Target, an archaeal holo-ACP synthase: MIKTGIDIVKISRIKEKINDQIFLSRTFNDKELKNSIDSLAGIFALKEAFFKATQIKIKKWNELVVKKQKNGKPYIVFDKNLIDFKIKSIDCSIAHDSEYAIANVVINEI

Starting binder, a nanobody numbered sequentially along its chain: DVQLQESGGGLVQAGGSLRLSCAASGSISNFNILGWWRQAPGKEREFVARIVSGENKYLADSVKGRFTISIDSAENTLALQMNRLKPEDTAVYYCFASSSRAYWGQGTQVTVSS

A model of the two together, with the target as the first chain:
């Protein structure tokens, strides 16, 4: 079964929230904070898309870690115990255009 | 375009102190996140400390209580005071500044001998 999630985020919204250390520490893993604000908006959108695709009840934002492959393609590191179904494969993408970041997650369920 | 340059690295005995400085070519007050990261040989670059919006300071658990991060607005510099240094603190230390773009310094070597 295919599960999908998509999210769009205005970058300025993240720029405003970045000043709140509580928001930062709850939303992002410390490893992700080596990124620009524009990239953090993409990471935020990706985490929202992941929550939409998986429909998990307890959202532990900073326990999802978004990393990049050498070619820049994003991937999500997470504890499989967060998910109550079996994942065959998961893929995702992030795009930016001027004021917005958009992300999608596609899950192939067993 | 912003250039960051670290200074103050060197060799120090365990238990000693060093103060790192990071000079910026542009106004340091314009960045949302200012921080220090470090990289030991063969390891990924890891978070050390950050200041958010020039006010909110956060340090990694491994250095909390030993390191202090600060901004000198008059000198346009970011500083890292490192006390009670351990051999495990040996790494190249990088200054980091982030807004719509992210900037890194070239790094300064810190070596802590036992």
């Amino acid at each position: 079964m295919i599960k999908t999630g998509i999210d769009i985020v205005k970058i300025s919204r993240i720029k405003e929230k970045i000043n709140d250390q509580i928001f930062l520490s709850r939303t992002f893993n410390d490893k992700e904070l080596k990124n620009s604000i524009d990239s953090l908006a993409g990471i935020f959108a990706l985490k929202e898309a992941f929550f939409k695709a998986t429909q998990i009840k307890i959202k532990k934002w900073n326990e999802l870690v978004v990393k990049k492959q050498k070619n820049g393609k994003p991937y999500i590191v997470f504890d499989k115990n967060l998910i109550d179904f079996k994942i065959k494969s998961i893929d995702c993408s992030i795009a930016h255009d001027s004021e917005y970041a958009i992300a999608n997650v596609v899950i192939n369920e067993i | 375009d912003v250039q960051l340059q670290e200074s103050g690295g060197g060799l120090v005995q365990a238990g000693g102190s060093l103060r790192l400085s990071c000079a910026a070519s542009g106004s340091i007050s314009n960045f949302n996140i200012l921080g220090w990261w470090r990289q030991a040989p063969g390891k990924e670059r890891e978070f050390v400390a950050r200041i958010v919006s020039g006010e909110n300071k956060y340090l990694a658990d491994s250095v909390k209580g030993r390191f202090t991060i600060s901004i000198d607005s008059a000198e346009n510099t970011l500083a890292l005071q490192m006390n009670r240094l351990k051999p495990e603190d040996t790494a190249v230390y990088y200054c980091f500044a982030s807004s719509s773009r992210a900037y890194w310094g070239q790094g300064t070597q810190v070596t802590v001998s036992s």

The site on the target combined helical residues, including Ile18, Asn19, Gln21, Leu24, Asp30 and Ile37, with a loop from Leu33 to Ser36. The binder's CDR1 lay against Ile18 and Ile37, its CDR2 reached from Asn19 to Asp30, and its CDR3 followed the loop, where framework Trp37 and Trp104 also met the target's Lys34. None of these binders was made or assayed, so all structures and binding effects are predictions. Each variant was built on the best design so far, called the reference.

N32V/S99Y probably left the binder holding the target far less tightly, and no reliable pose emerged. Asn32 in CDR1 had rested on the target's Ile18 and Ile37, while Ser99 in CDR3 had shared a backbone hydrogen bond with Ile37. A bulky ring may have obstructed that close approach, but the two changes could not be judged separately.

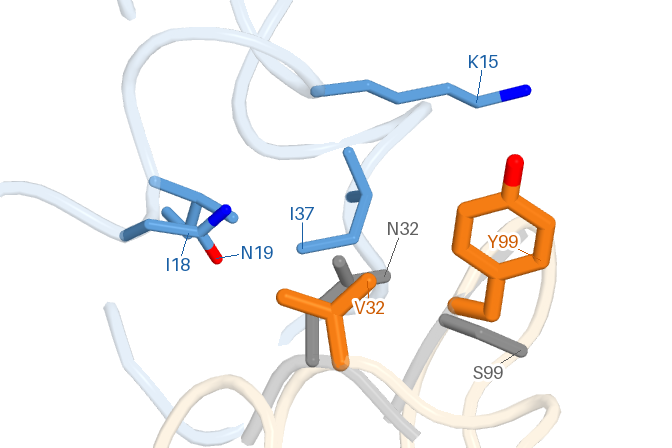
N32V/S99Y near the target's Ile18, Asn19 and Ile37, with old side chains gray, new ones orange and target residues blue. In every panel, a dashed line is a polar contact in that particular model; some don't hold up in repeat predictions, and the text doesn't count them.

Under N32F/S98T, the predicted interaction was strongly disfavoured, again without a settled pose. Ser98 in CDR3 had hydrogen-bonded to the backbone of the target's Asn35, and threonine retained a hydroxyl. Phenylalanine was the more drastic replacement, and the space beside the target's two isoleucines may have been too small for it.

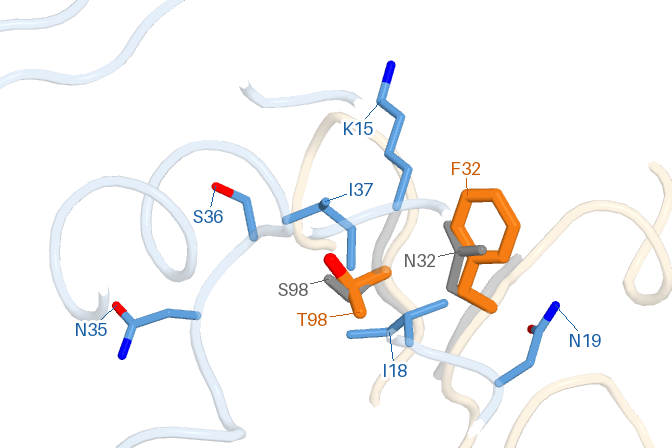
N32F/S98T beside the target's Ile18, Asn35 and Ile37.

Carrying Y58R/A102V, the binder was expected to attach more firmly, and this variant became the reference. Tyr58 in CDR2 had only brushed the target's Gln21 and Asp30, whereas arginine formed a salt bridge with Asp30. In CDR3, Ala102 had touched the target's Ser36, and the larger valine covered Asn35 as well. Either gain could have outweighed the contact lost between the binder's Trp37 and the target's Leu33.

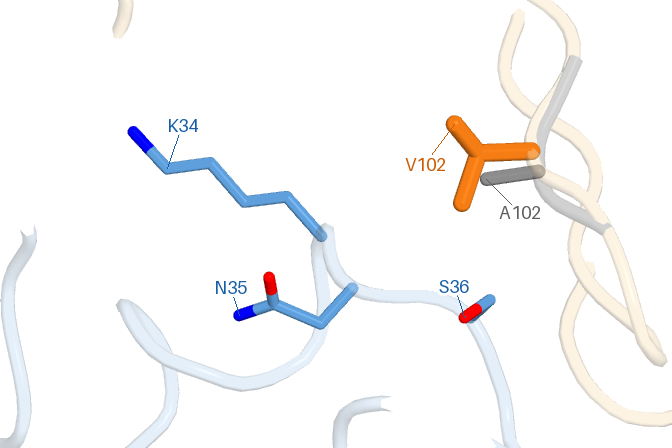
A102V against the target's Lys34, Asn35 and Ser36.

The thing to know about V52T/N56V/R58Y was that it weakened the modelled interaction. All three changes lay in CDR2. Thr52 gave up valine's packing on the target's Leu24 for a hydrogen bond to Asn19, and Val56 touched Asn19 where asparagine had touched Gln21. Tyr58 lay on Gln21, with no charge to offer Asp30. The new hydrogen bonding apparently did not repay the lost salt bridge and packing.

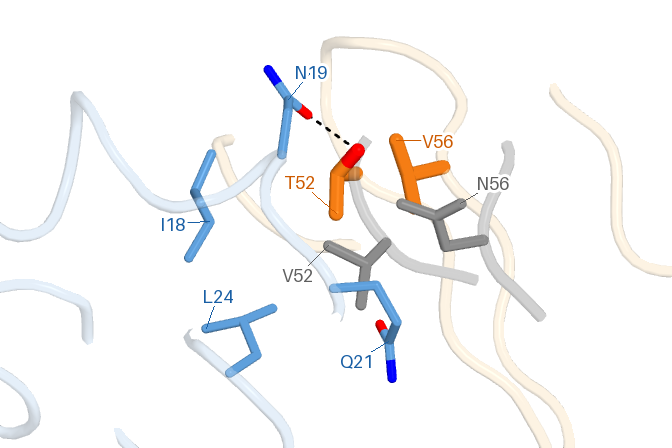
V52T/N56V near the target's Asn19, Gln21 and Leu24.

The N32D/I33N/R58L variant was predicted to bind much less tightly than the reference, and could not be placed with confidence. It put a negative charge beside the target's Ile18 and Ile37, and a polar amide where the binder's Ile33 had grazed the target's Leu33 and Leu40. Hydrophobic neighbours offer such groups little in return for lost water. Leu58 also removed the partner for the target's Asp30, so there were several plausible causes.

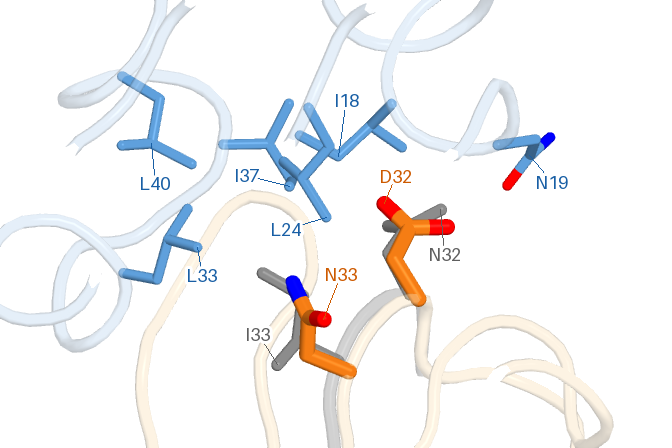
N32D/I33N laid onto the earlier design's pose, near the target's Ile18, Leu33, Ile37 and Leu40.

Carrying S98I, the binder formed a computed interaction stronger than that of the reference, and the change was kept. Serine's hydrogen bond to the target's Asn35 backbone gave way to light contact with Leu33, Asn35 and Ile37. The binder's Asn32 gained a hydrogen bond to Asn19 and its Ile33 reached Leu24, but other contacts disappeared, including the backbone bond from Ser99. A hydrophobic side chain may have suited this partly nonpolar patch, although the contacts alone did not explain the gain.

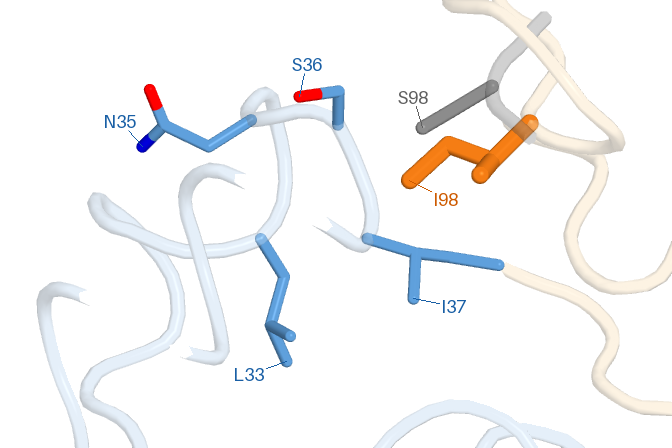
S98I beside the target's Leu33, Asn35, Ser36 and Ile37.

V52T/R58Y/V102A probably left the binder with a much looser hold. Thr52 hydrogen-bonded to the target's Asn19 but lacked valine's packing on Gln21 and Leu24. Tyr58 exchanged the Asp30 salt bridge for contact with Gln21, and Ala102 only skimmed the loop that valine had covered. Added backbone hydrogen bonds from the binder's Ser53 and Gly54 to Asn19 seemed a poor substitute.

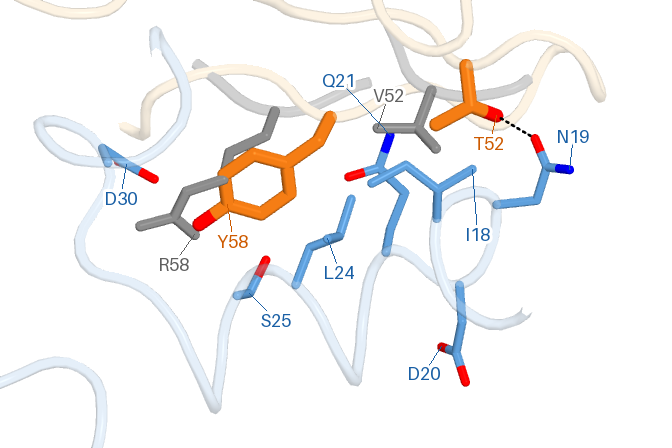
V52T/R58Y near the target's Asn19, Gln21, Leu24 and Asp30.

Under R50Y/F96Q/V102E, modelled binding was heavily disfavoured and the pose became uncertain. Arg50 in CDR2 had hydrogen-bonded to the target's Gln21 and Ser25 and paired with Asp30, a set of roles that tyrosine could hardly fill. In CDR3, Phe96 had packed on the target's Lys34, and Val102 on Asn35 and Ser36. Making both polar may have added to the damage.

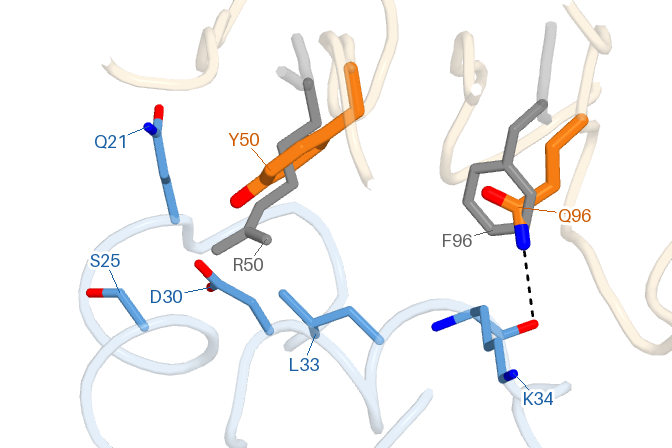
R50Y/F96Q near the target's Gln21, Ser25, Asp30 and Lys34.

Carrying R58Y alone, the binder was predicted to attach far less firmly. Arginine had both packed against the target's Asp30 and paired with its charge, while tyrosine made only glancing contact with Gln21. The binder's Asn56 also lost a backbone hydrogen bond to Gln21. This single change showed that position 58 mattered in its own right, most likely through the salt bridge.

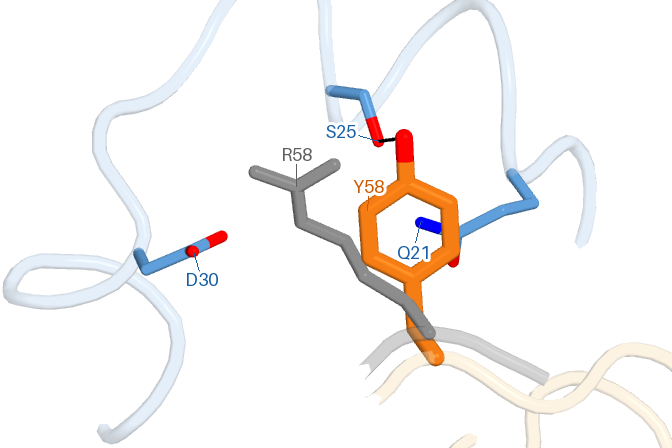
R58Y beside the target's Gln21, Ser25 and Asp30.

The thing to know about R50T/S53Y/V102P was that it sharply weakened predicted binding, leaving no dependable pose. Threonine was probably too short to reach Arg50's partners on the target, Gln21, Ser25 and Asp30. Tyrosine added bulk where Ser53 in CDR2 had sat against the target's Asn19, and proline constrained the CDR3 backbone where valine had met Asn35 and Ser36. Any of these could have disturbed the fit.

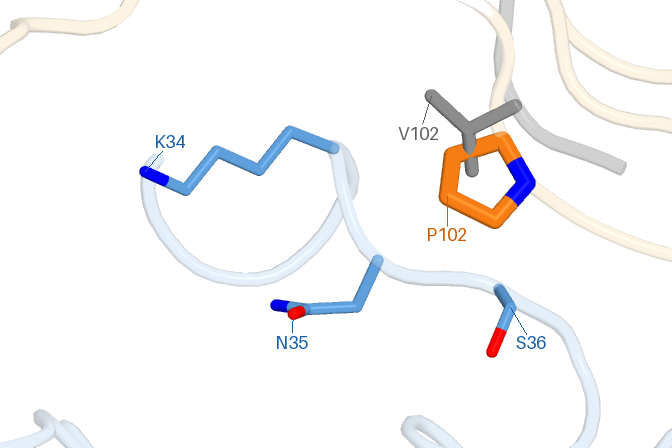
V102P beside the target's Lys34, Asn35 and Ser36.

The N56V/I98S variant was expected to bind less tightly than the reference. Val56 still packed on the target's Gln21, but without the backbone hydrogen bond seen with asparagine. Ser98 stayed loosely near the target's Asn35 and Ser36 and lost isoleucine's reach to Leu33 and Ile37, while the binder's Ile33 came off Leu24. The result agreed with the earlier gain from S98I, though N56V may have contributed.

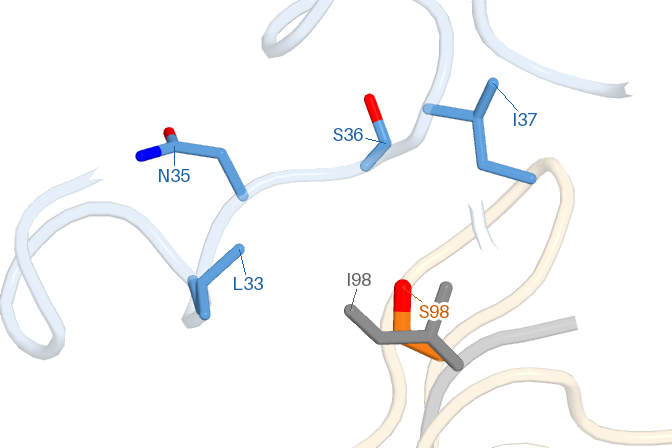
I98S near the target's Leu33, Asn35, Ser36 and Ile37.

Carrying V52G/N56G/K57R, the binder formed a modelled interaction far weaker than that of the reference. Val52 had packed on the target's Asn19, Gln21 and Leu24, and Asn56 had both packed and hydrogen-bonded at Gln21. Each glycine merely grazed Gln21, as did position 57 with either lysine or arginine. Removing two side chains probably left this face poorly filled and made CDR2 more flexible.

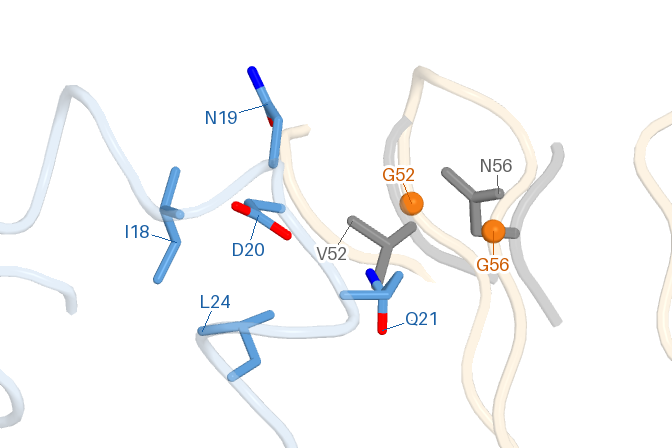
V52G/N56G beside the target's Asn19, Gln21 and Leu24.

R58T probably left the binder gripping the target far less tightly, with no trustworthy pose. Short and neutral, threonine could supply neither arginine's reach nor its charge to the target's Asp30. Since the large tyrosine had also fared badly, size alone did not appear to be what this position needed.

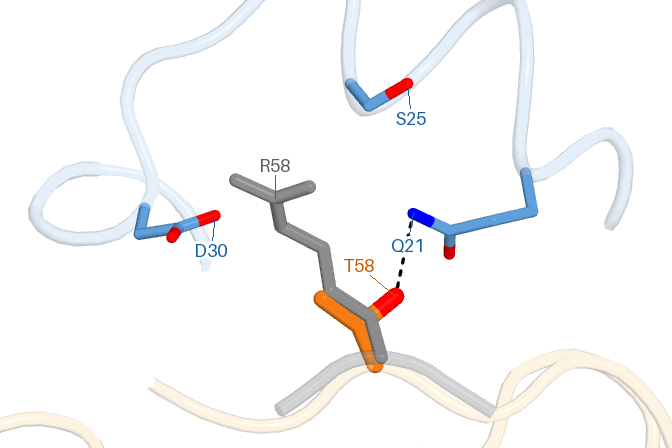
R58T near the target's Gln21, Ser25 and Asp30.

Under G54A/F96L/R101K, the computed interaction was favoured, and all three changes were carried forward. Position 54 in CDR2 had no lasting target contact before or after. Leu96 packed on the target's Lys34 as phenylalanine had, and Lys101 in CDR3 just reached Ser36, where arginine had made no stable contact. Elsewhere, the binder's Arg50 gave up its salt bridge with Asp30 and packed on Leu24 and Leu33, while Asn32 traded its hydrogen bond to Asn19 for contact with Ile37. The benefit may have come from this resettling, but no one change could be credited.

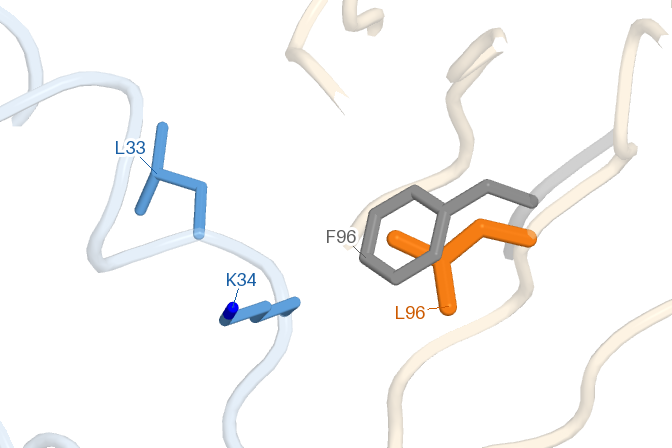
F96L beside the target's Leu33 and Lys34.

Carrying R50N/I98P/S99G, the binder was predicted to attach much less firmly, and its position on the target was unresolved. Asparagine lacked the length with which Arg50 had spanned the target's Gln21, Leu24, Ser25 and Leu33. In this reference, Ile98 lay along the target from Lys34 to Ile37, and Ser99 again made its backbone bond to Ile37. A rigid proline followed by a flexible glycine may have reshaped that stretch of CDR3.

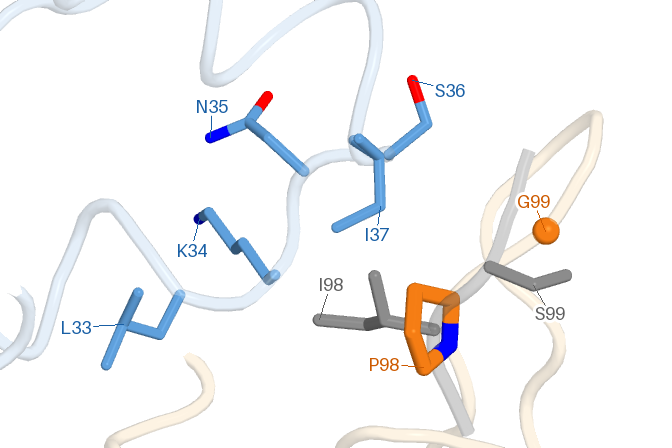
I98P/S99G laid onto the earlier design's pose, along the target from Leu33 to Ile37.

The thing to know about R58Y, made on this newer reference, was that it greatly weakened predicted binding. Tyrosine only skimmed the target's Gln21, Ser25 and Asp30. The binder's Arg50 resumed its salt bridge with Asp30 but left Leu24, and Asn56 lost its hydrogen bonds to the backbone of Ile18 and Asn19. A salt bridge from position 50 thus did not seem able to replace the one from position 58.

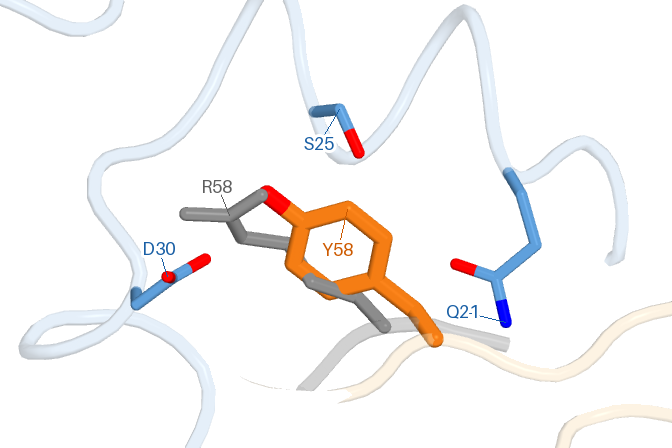
R58Y near the target's Gln21, Ser25 and Asp30.

The best design overall carried G54A/Y58R/F96L/S98I/R101K/A102V. It had a confidently modelled interface and was predicted to bind far better than the starting nanobody.

Final binder: DVQLQESGGGLVQAGGSLRLSCAASGSISNFNILGWWRQAPGKEREFVARIVSAENKRLADSVKGRFTISIDSAENTLALQMNRLKPEDTAVYYCLAISSKVYWGQGTQVTVSS

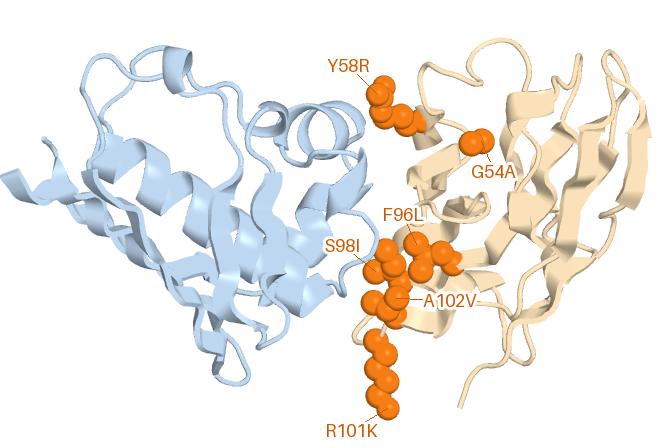
The whole final complex, with the target pale blue, the binder pale orange and side chains that differ from the start as orange spheres.

The predictions most clearly favoured a long, positive side chain at binder position 58, where arginine paired with the target's Asp30 and both tyrosine and threonine were costly. They also favoured isoleucine over serine at 98, along the target from Lys34 to Ile37. Valine at 102 and leucine at 96 fitted the same loop, although neither was tested alone, and framework Trp37, Phe47 and Trp104 completed the packing around Asp30, Lys31 and Lys34.

On the weaker evidence of combined changes, the predictions favoured keeping Arg50 for hydrogen bonds to the target's Gln21 and Ser25, Asn56 for bonds to the backbone of Ile18 and Asn19, and Ser99 for its backbone pairing with Ile37. They likewise supported a compact, neutral Asn32 and a hydrophobic Ile33 beside the target's Ile18, and valine at 52. The things to avoid were losing either CDR2 arginine, stripping CDR2 side chains down to glycine, and putting prolines or a negative charge where CDR3 met the target's loop.